The target is the Primase C-terminal 2 domain-containing protein from Piscirickettsiaceae.

Target sequence: MQSKTLTPQQLEGVLDYTPIPNDHNRFVAILTAIKSEFGISGKTAAHQWARRAPNFHSANFSTTWQNIQPVDGVTCAGLYYEAKANGWEG

Starting nanobody, numbered sequentially along the chain: QVQLVESGGGLVQAGDSLRLSCAASGRTSSIIIMAWFRQAPGKEREFVAAITWRGGNTYYADSVRGRFTISKDNAKNTVNLRMNSLKSEDTAIYYCAARLRLPEGVYSEEDDTFYWGQGTQVTVSS

Here is the predicted structure of the unmutated complex.
Amino acid sequence: MQSKTLTPQQLEGVLDYTPIPNDHNRFVAILTAIKSEFGISGKTAAHQWARRAPNFHSANFSTTWQNIQPVDGVTCAGLYYEAKANGWEG
Amino acid sequence: QVQLVESGGGLVQAGDSLRLSCAASGRTSSIIIMAWFRQAPGKEREFVAAITWRGGNTYYADSVRGRFTISKDNAKNTVNLRMNSLKSEDTAIYYCAARLRLPEGVYSEEDDTFYWGQGTQVTVSS
Repeated sequence: MQSKTLTPQQLEGVLDYTPIPNDHNRFVAILTAIKSEFGISGKTAAHQWARRAPNFHSANFSTTWQNIQPVDGVTCAGLYYEAKANGWEG
Repeated sequence: QVQLVESGGGLVQAGDSLRLSCAASGRTSSIIIMAWFRQAPGKEREFVAAITWRGGNTYYADSVRGRFTISKDNAKNTVNLRMNSLKSEDTAIYYCAARLRLPEGVYSEEDDTFYWGQGTQVTVSS
């Protein structure tokens, strides 16, 4: 059974319910999921999401995003189910 | 454009509690995060607390964790900071701040920008 994949609109809603983690590795893992499923076209949603961090800096985000290597088979399914558990109605 | 108005500052004794409020108006539907910063005389403005506007996730500076609580009321477009166990080191002007969602595909110097209120003075005497 294929993993859940998202529309761009669903990604926006999912990210509204996805906390910005303090842990850098988790932050990179979330960006990796977005970039792996959506490629370059996911950058805007990832950027808007990351801007919710009180310590957000555009240069740090741009560098991190640019260095991410997409991973075959990785999707935003985990984020989808977490957002649903956090009250997102989908 | 969003406008932010702080209230609730004042003079209190060490150990006291105080509650700050910030009312937002204008493009409030675009708010993605609201925050409190503070600036003591001769120091740079520093982060205190923040809350994400939809998910309600909270963030605190280490110096206030456990003593301060940020909360929001989306219907009134307000954010509050309850400050317990105040110390003389908490003396500062407290600023409400908001960051707004940017249009899709736009990257600019506004990416990092907060909109700021005028500030409210909190003075803690020992």

All structures and binding outcomes described here were predicted by computation, and none was measured.

## Candidate 1: Ser29 and Glu104

Ser29→Tyr in CDR1 and Glu104→Tyr in CDR3 left the binder's predicted hold on the target about as it was in the incumbent, the best design so far and at this point the starting one. Position 29 made no steady contact with either side chain. Glu104 had only grazed target Thr44, and its replacement found no lasting partner. Aromatic rings probably offered little so far out on the margin, and neither was kept.

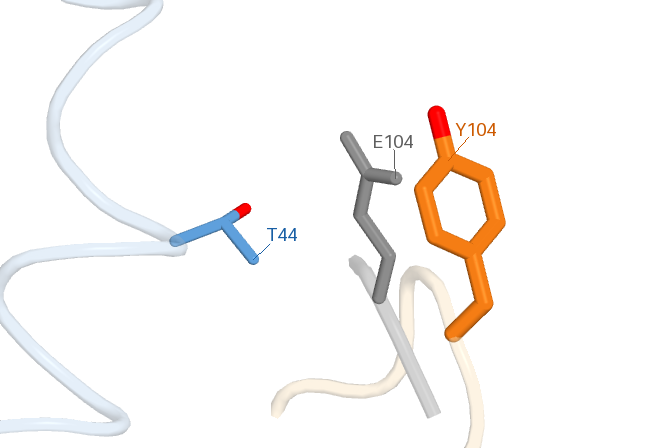
Glu104→Tyr beside target Thr44, with the old side chain in gray, the new one in orange and target residues in blue. Here and below, any dashes link polar atoms that lie close in one sampled model; the text goes by what most predictions agree on, which may be fewer bonds.

## Candidate 2: Tyr59 and Tyr107

With Tyr59→Val in CDR2 and Tyr107→Asp in CDR3, modelled binding was about as strong as in the incumbent, which stayed. Tyr59 had hydrogen-bonded to the backbone of target Ile20 and rested against target Ile20 and Pro54, while Tyr107 had lain against target His47. Neither shorter replacement made steady contact. The contacts did not explain why these losses cost so little.

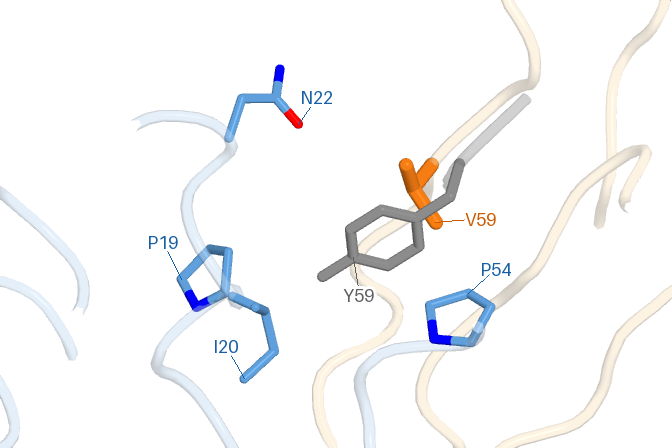
Tyr59→Val near target Pro19, Ile20, Asn22 and Pro54.

## Candidate 3: Arg99 and Leu102

The predicted effect of Arg99→Leu and Leu102→Phe, both in CDR3, was severely detrimental, and the pair was discarded. Arg99 had packed against target Arg51, despite their like charges, and hydrogen-bonded to the backbone of target Arg51 and Ala53. Leu102 had also leaned on target Arg51, with its backbone bonded to target Gln48. The variant had no reliable pose. A leucine side chain cannot donate hydrogen bonds as arginine does, a plausible cause, although the phenylalanine may have contributed.

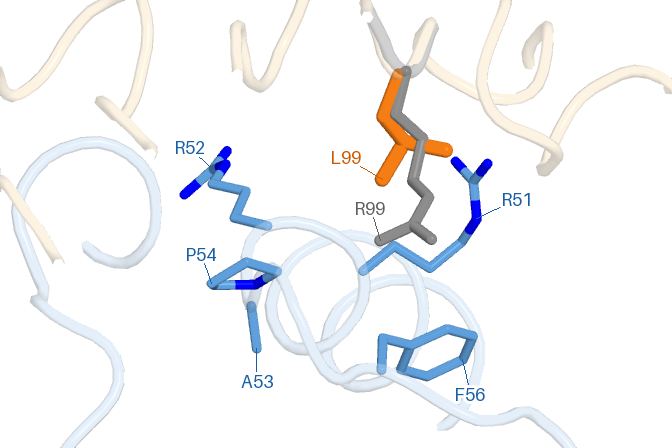
Arg99→Leu, with the variant laid onto the earlier design's pose, near target Arg51, Arg52, Ala53, Pro54 and Phe56.

## Candidate 4: Ile32 and Leu102

Prediction placed Ile32→Glu in CDR1, together with Leu102→Ser, roughly level with the incumbent, which remained. Glu32 traded isoleucine's packing against target Arg51 and Arg52 for a salt bridge to the latter. Ser102 retained the backbone bond to target Gln48 and the contact with target Arg51, and the backbone of binder Ser108 gained a hydrogen bond to target Ser58. Exposed salt bridges often barely repay the cost of shedding water, which may have applied here.

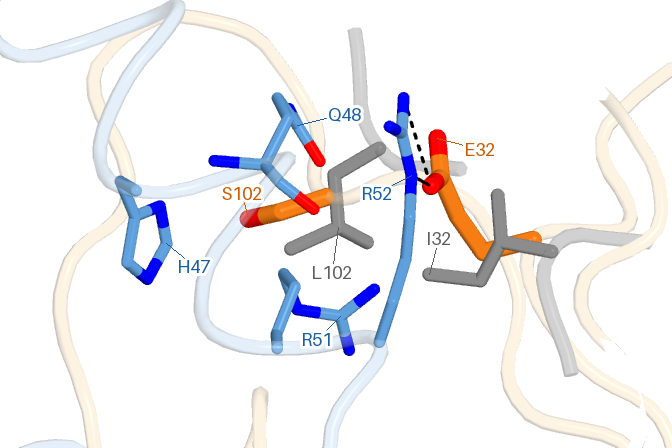
Leu102→Ser and Ile32→Glu with target His47, Gln48, Arg51 and Arg52.

## Candidate 5: Thr52 and Arg99

Given Thr52→Tyr in CDR2 and Arg99→Tyr, the variant was expected to fall far short of the incumbent in binding, and it was dropped. Thr52 had sat against target Arg52, and Arg99 had bonded to the target's backbone. No dependable pose emerged with the two tyrosines. Crowding at position 52 or loss of the arginine's bonds could each have been responsible.

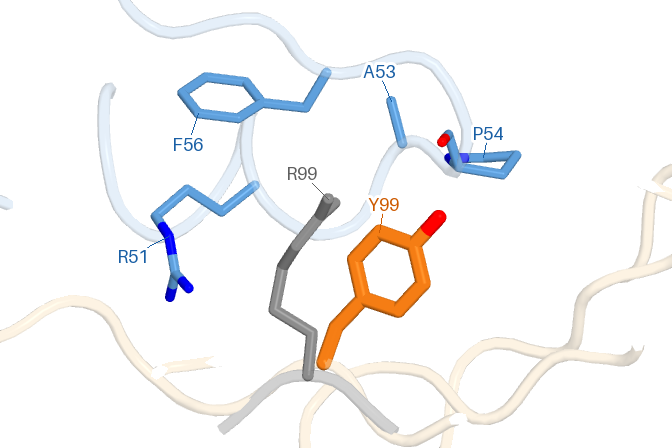
Arg99→Tyr, with the variant superposed on the earlier design's pose, near target Arg51, Ala53, Pro54 and Phe56.

## Candidate 6: Leu102 and Glu104

Leu102→Glu and Glu104→Pro were predicted to weaken binding, so neither was retained. The variant could not be placed with confidence, leaving unknown the fate of Leu102's contacts with target Gln48 and Arg51. Both positions had tolerated change before. A charge at 102 may have been unwelcome, or proline may have constrained the loop unfavorably.

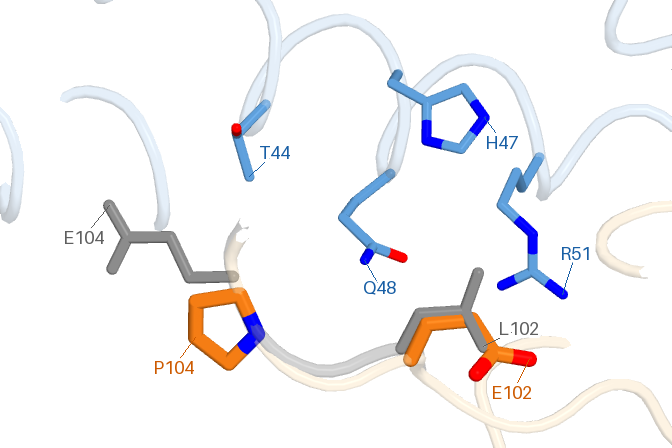
Leu102→Glu and Glu104→Pro near target Thr44, His47, Gln48 and Arg51.

## Candidate 7: Ile32 and Arg54

Ile32→Trp, with Arg54→Asn in CDR2, left the computed grip essentially unchanged, and the incumbent stood. Trp32 still covered target Arg51 and Arg52 and also reached target Gln48, packing against it and hydrogen-bonding to its backbone. Asn54 stayed against target Asp16 but, being neutral, lost the salt bridge to it. A gain and a loss may have cancelled, or both may have been small.

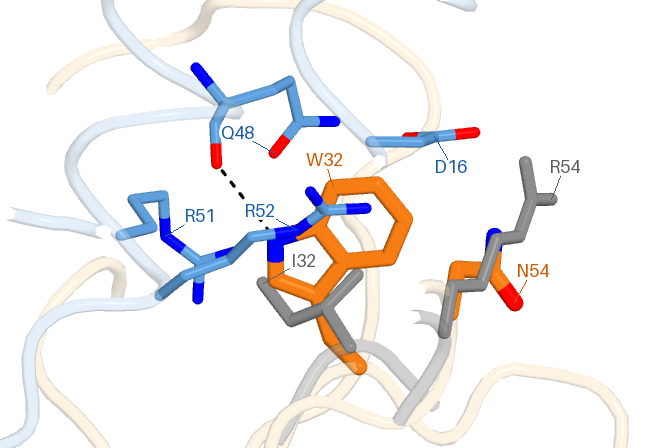
Ile32→Trp and Arg54→Asn with target Asp16, Gln48, Arg51 and Arg52.

## Candidate 8: Asn57 and Thr113

In the variant carrying Asn57→Phe in CDR2 and Thr113→Glu in CDR3, the predicted association was far stronger than in the incumbent. Asn57 had touched only target Pro19, whereas Phe57 spread across target Tyr17, Thr18, Pro19 and Asn86. Thr113 had brushed target Arg51, and Glu113 made no steady contact. Binder Ala50 lost its contact with target Pro54.

A flat, nonpolar ring suits a patch containing proline and tyrosine, so Phe57 was the likelier source of the gain, though it was not tested alone. Both substitutions passed into the new incumbent.

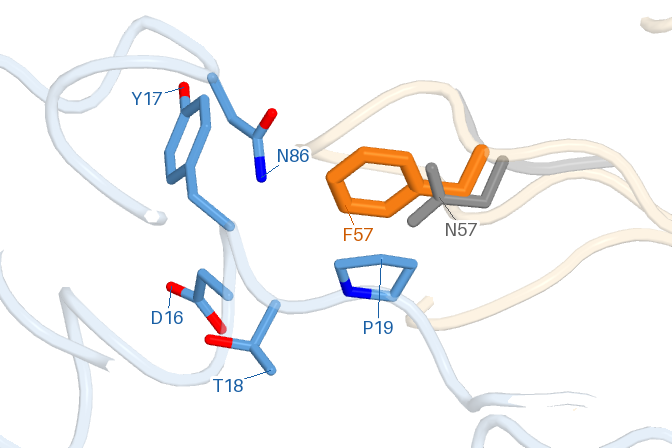
Asn57→Phe with target Asp16, Tyr17, Thr18, Pro19 and Asn86.

## Candidate 9: Ile33 and Ser108

For Ile33→Tyr in CDR1 and Ser108→Leu in CDR3, the expected effect on affinity was detrimental, and both were set aside. Ile33 had packed against target Arg52 and Pro54, but tyrosine kept only the first contact. Position 108 skimmed target Ser58 before and after. New packing of binder Arg99 on target Phe56 and binder Tyr107 on target Lys43 did not make up the difference. Compact isoleucine may have fitted the proline better than a long aromatic could.

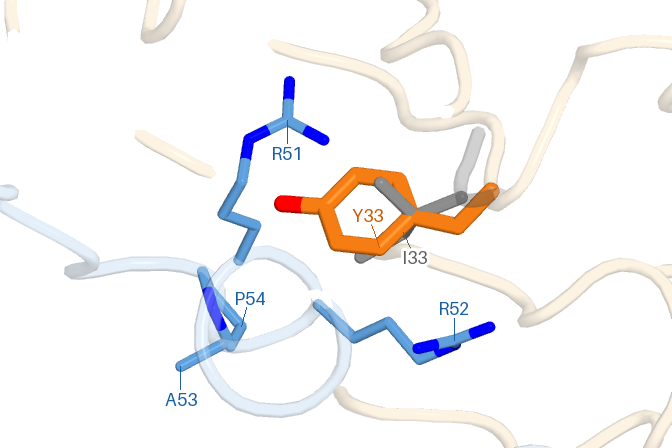
Ile33→Tyr near target Arg51, Arg52, Ala53 and Pro54.

## Candidate 10: Ile32 and Arg99

Modelling put Ile32→Glu with Arg99→Gly far below the incumbent, which was retained. No trustworthy pose was found. Glutamate gave up the nonpolar side chain that had lain on target Arg51 and Arg52, but it had been tolerated in candidate 4, in a different background. Suspicion therefore fell on Gly99, which had no side chain to bond to the backbone of target Arg51 and Ala53.

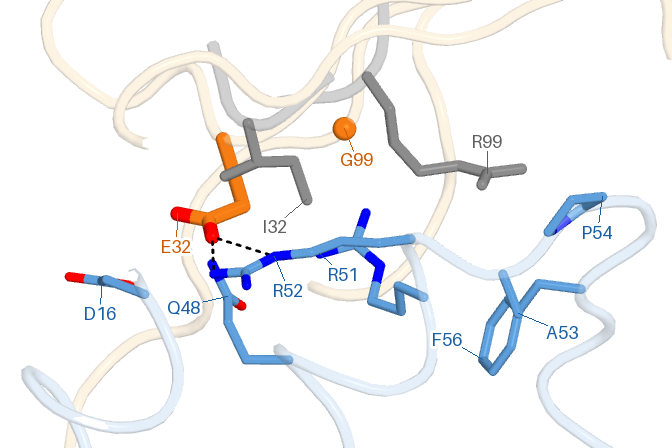
Ile32→Glu and Arg99→Gly near target Asp16, Gln48, Arg51, Arg52, Ala53, Pro54 and Phe56.

## Candidate 11: Arg101 and Ser108

With Arg101→Tyr and Ser108→Gly in CDR3, the variant was expected to bind about as well as the incumbent, and it was not adopted. Arg101 had formed a salt bridge with target Asp16 while lying near the like charge of target Arg52. Tyr101 instead packed against target Gln48 and hydrogen-bonded to target Arg52. The Gly108 backbone bonded to target Ser58, and binder Ala50 regained target Pro54. Losing an attraction along with a repulsion may have made for an even exchange.

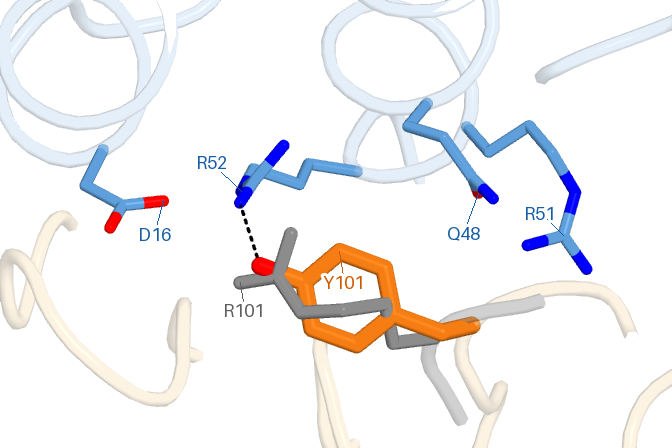
Arg101→Tyr with target Asp16, Gln48, Arg51 and Arg52.

## Candidate 12: Leu102 and Pro103

Leu102→Tyr and Pro103→Phe in CDR3 were predicted to strengthen binding. Leucine had packed only against target Arg51. Tyr102 lay along target Thr44, His47, Gln48 and Arg51, kept the backbone bond to Gln48 and added a hydrogen bond to His47. Pro103 had grazed target Gln48, while Phe103 had no steady partner.

Other contacts shifted too. Binder Asp112 gained a salt bridge to target Arg51 but lost its packing on target His57 and its bond to the backbone of target Ser58. Binder Tyr107 bonded to target Ser58, binder Ala50 returned to target Pro54, and binder Arg101 lost its bridge to target Asp16.

Tyrosine's broad ring and polar tip seemed well matched to this polar helix face, although removing the proline may also have helped the loop settle. The variant became the incumbent, with both substitutions.

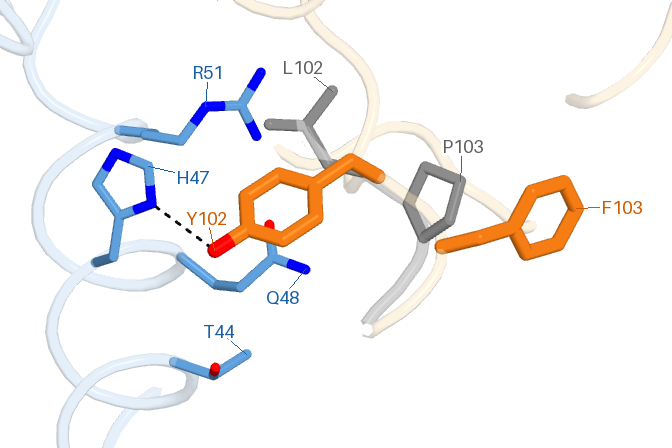
Leu102→Tyr and Pro103→Phe with target Thr44, His47, Gln48 and Arg51.

## Candidate 13: Ile33 and Phe57

Ile33→Gln and Phe57→Val left the modelled hold far looser than the incumbent's and went no further. Gln33 stayed against target Arg52 and bonded to its backbone, but lost target Pro54. Val57 kept target Tyr17 and Pro19 without reaching Thr18 or Asn86. Binder Ala50 also lost target Pro54, and binder Arg99 lost its bond to target Ala53. The new polar contact apparently could not repay thinner packing at two sites.

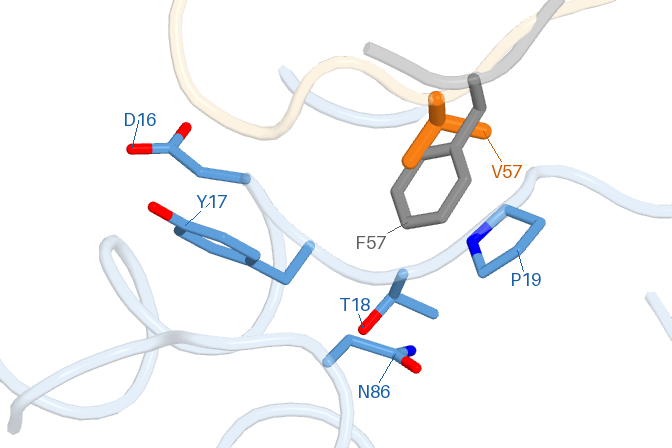
Phe57→Val near target Asp16, Tyr17, Thr18, Pro19 and Asn86.

## Candidate 14: Phe57 and Tyr102

In the Phe57→Arg and Tyr102→Met variant, computed binding was much weaker than in the incumbent, which stayed. No credible pose was obtained. One ring had covered the patch around target Pro19 and the other the helix around target His47. Flexible arginine and methionine probably reproduced those flat surfaces poorly, though their shares of the loss could not be separated.

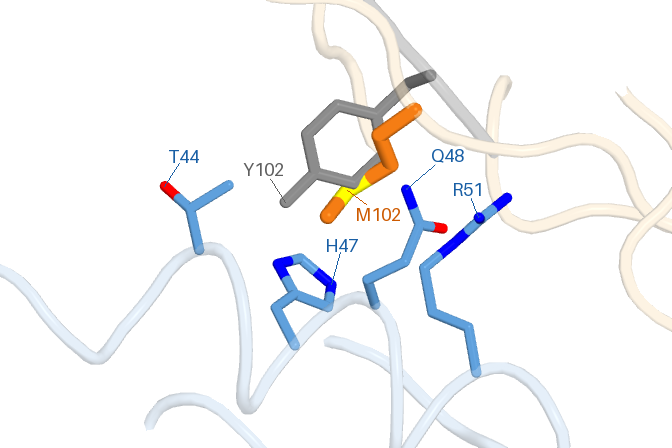
Tyr102→Met near target Thr44, His47, Gln48 and Arg51.

## Candidate 15: Tyr102 and Asp112

The predicted effect of Tyr102→Pro and Asp112→Lys in CDR3 was strongly detrimental, and the pair was rejected. Of the tyrosine's contacts, Pro102 retained only packing against target Gln48. Asp112 had formed a salt bridge with target Arg51 and rested on target Phe56, whereas Lys112 scarcely met that arginine. Binder Tyr107 lost its bond to target Ser58. Both the reduced coverage and the reversed charge plausibly contributed.

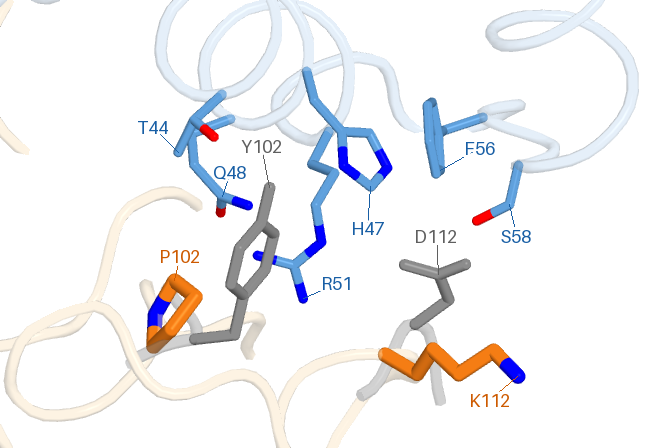
Tyr102→Pro and Asp112→Lys with target Thr44, His47, Gln48, Arg51, Phe56 and Ser58.

## Candidate 16: Arg101 and Tyr102

The prediction for Arg101→Gly and Tyr102→Gly lay far below the incumbent, so neither was kept. Arg101 no longer sat near the like charge of target Arg52, but Tyr102's packing and hydrogen bonds vanished, and both glycines merely skimmed target Gln48 and Arg51. Binder Tyr107 gave up its bond to target Ser58 for one to His47 and packed on target Arg51. Binder Ile33 lost target Arg52, and binder Gly55 lost a backbone bond with target Asp16. Adjacent glycines probably made the loop floppier as well as removing surface.

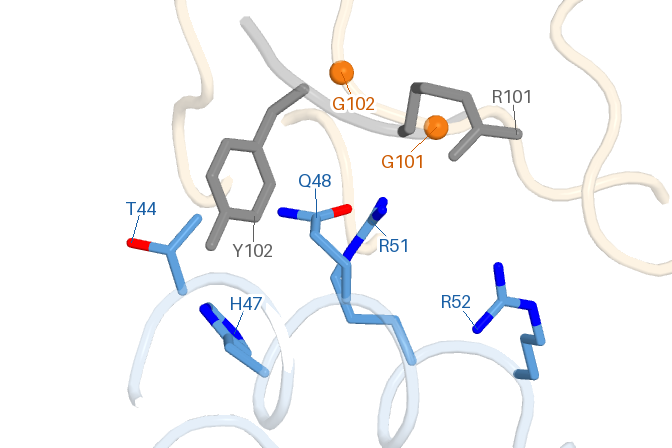
Tyr102→Gly and Arg101→Gly near target Thr44, His47, Gln48, Arg51 and Arg52.

## Candidate 17: Ile32 and Arg101

Given Ile32→Phe and Arg101→Gln, binding was expected to fall far short of the incumbent's, and the variant was dropped. Phe32 kept target Arg52 but exchanged target Arg51 for Gln48. Gln101 removed the positive charge near target Arg52 and only brushed target Gln48 and Arg51. These modest shifts did not explain so large a loss, especially as both positions had accepted aromatic residues in earlier backgrounds.

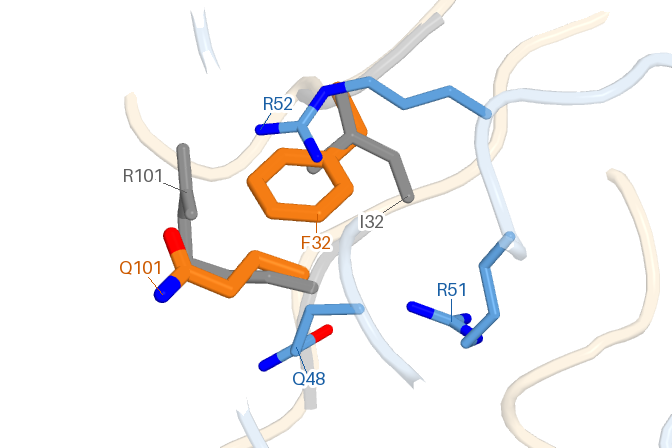
Ile32→Phe and Arg101→Gln with target Gln48, Arg51 and Arg52.

## Candidate 18: Phe57 and Tyr59

The predicted effect of Phe57→Tyr and Tyr59→Phe was that binding weakened, and the incumbent remained. Tyr57 hydrogen-bonded to target Asn86 and the backbone of target Tyr17, but its packing narrowed to target Tyr17 and Pro19. Phe59 kept target Pro54 while losing both its packing and its hydrogen bond with target Ile20. Because candidate 2 had lost those contacts with little effect, the added hydroxyl at 57 was a reasonable suspect, though an unproven one.

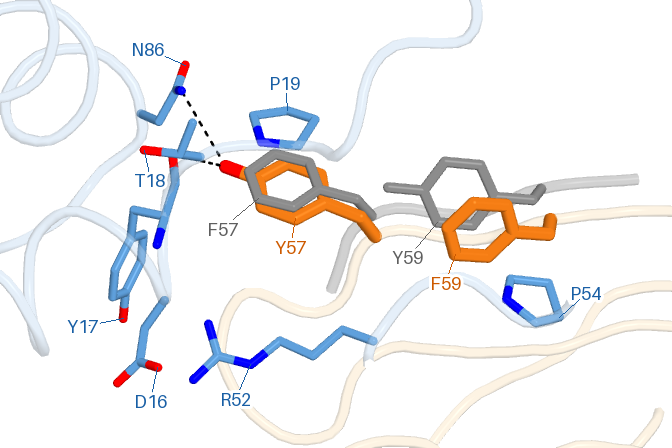
Phe57→Tyr and Tyr59→Phe with target Asp16, Tyr17, Thr18, Pro19, Arg52, Pro54 and Asn86.

## What the target asked of a binder

The best design overall was candidate 12, carrying Asn57→Phe, Leu102→Tyr, Pro103→Phe and Thr113→Glu. Its interface was modelled with confidence, and it was predicted to bind far better than the starting nanobody.

Final sequence: QVQLVESGGGLVQAGDSLRLSCAASGRTSSIIIMAWFRQAPGKEREFVAAITWRGGFTYYADSVRGRFTISKDNAKNTVNLRMNSLKSEDTAIYYCAARLRYFEGVYSEEDDEFYWGQGTQVTVSS

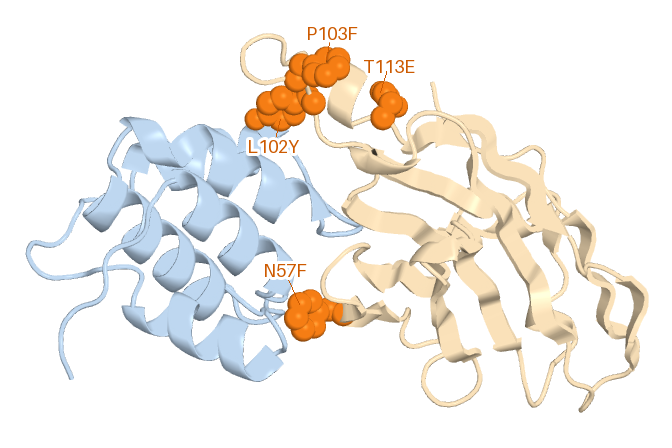
The whole final complex, with the target in pale blue, the binder in pale orange and side chains that differ from the start as orange spheres.

The predictions favored two aromatic contacts, although every substitution was tested in a pair. Binder position 57 did best with phenylalanine, lying over target Tyr17, Thr18, Pro19 and Asn86. Binder position 102 did best with tyrosine, running along the target helix from Thr44 to Arg51 and hydrogen-bonding to His47. Binder Phe103 and Glu113 accompanied these gains without steady contacts of their own.

Between the two rings, the predictions favored keeping binder Arg99 for its bonds to the backbone of target Arg51 and Ala53, despite the nearby like charge. They also favored compact, nonpolar Ile33 against target Arg52 and Pro54 and, more tentatively, acidic Asp112 beside target Arg51. Binder Ile32 and Arg101 tolerated some replacements but not every combination, while changes at 29, 54 and 107 came with little predicted effect.

The models disfavored variants that replaced Arg99 or Ile33, traded either established ring for a small or flexible side chain, or put a positive charge at 112. New hydrogen bonds and salt bridges did not reliably improve predicted binding, and both gains came with broader packing against the target.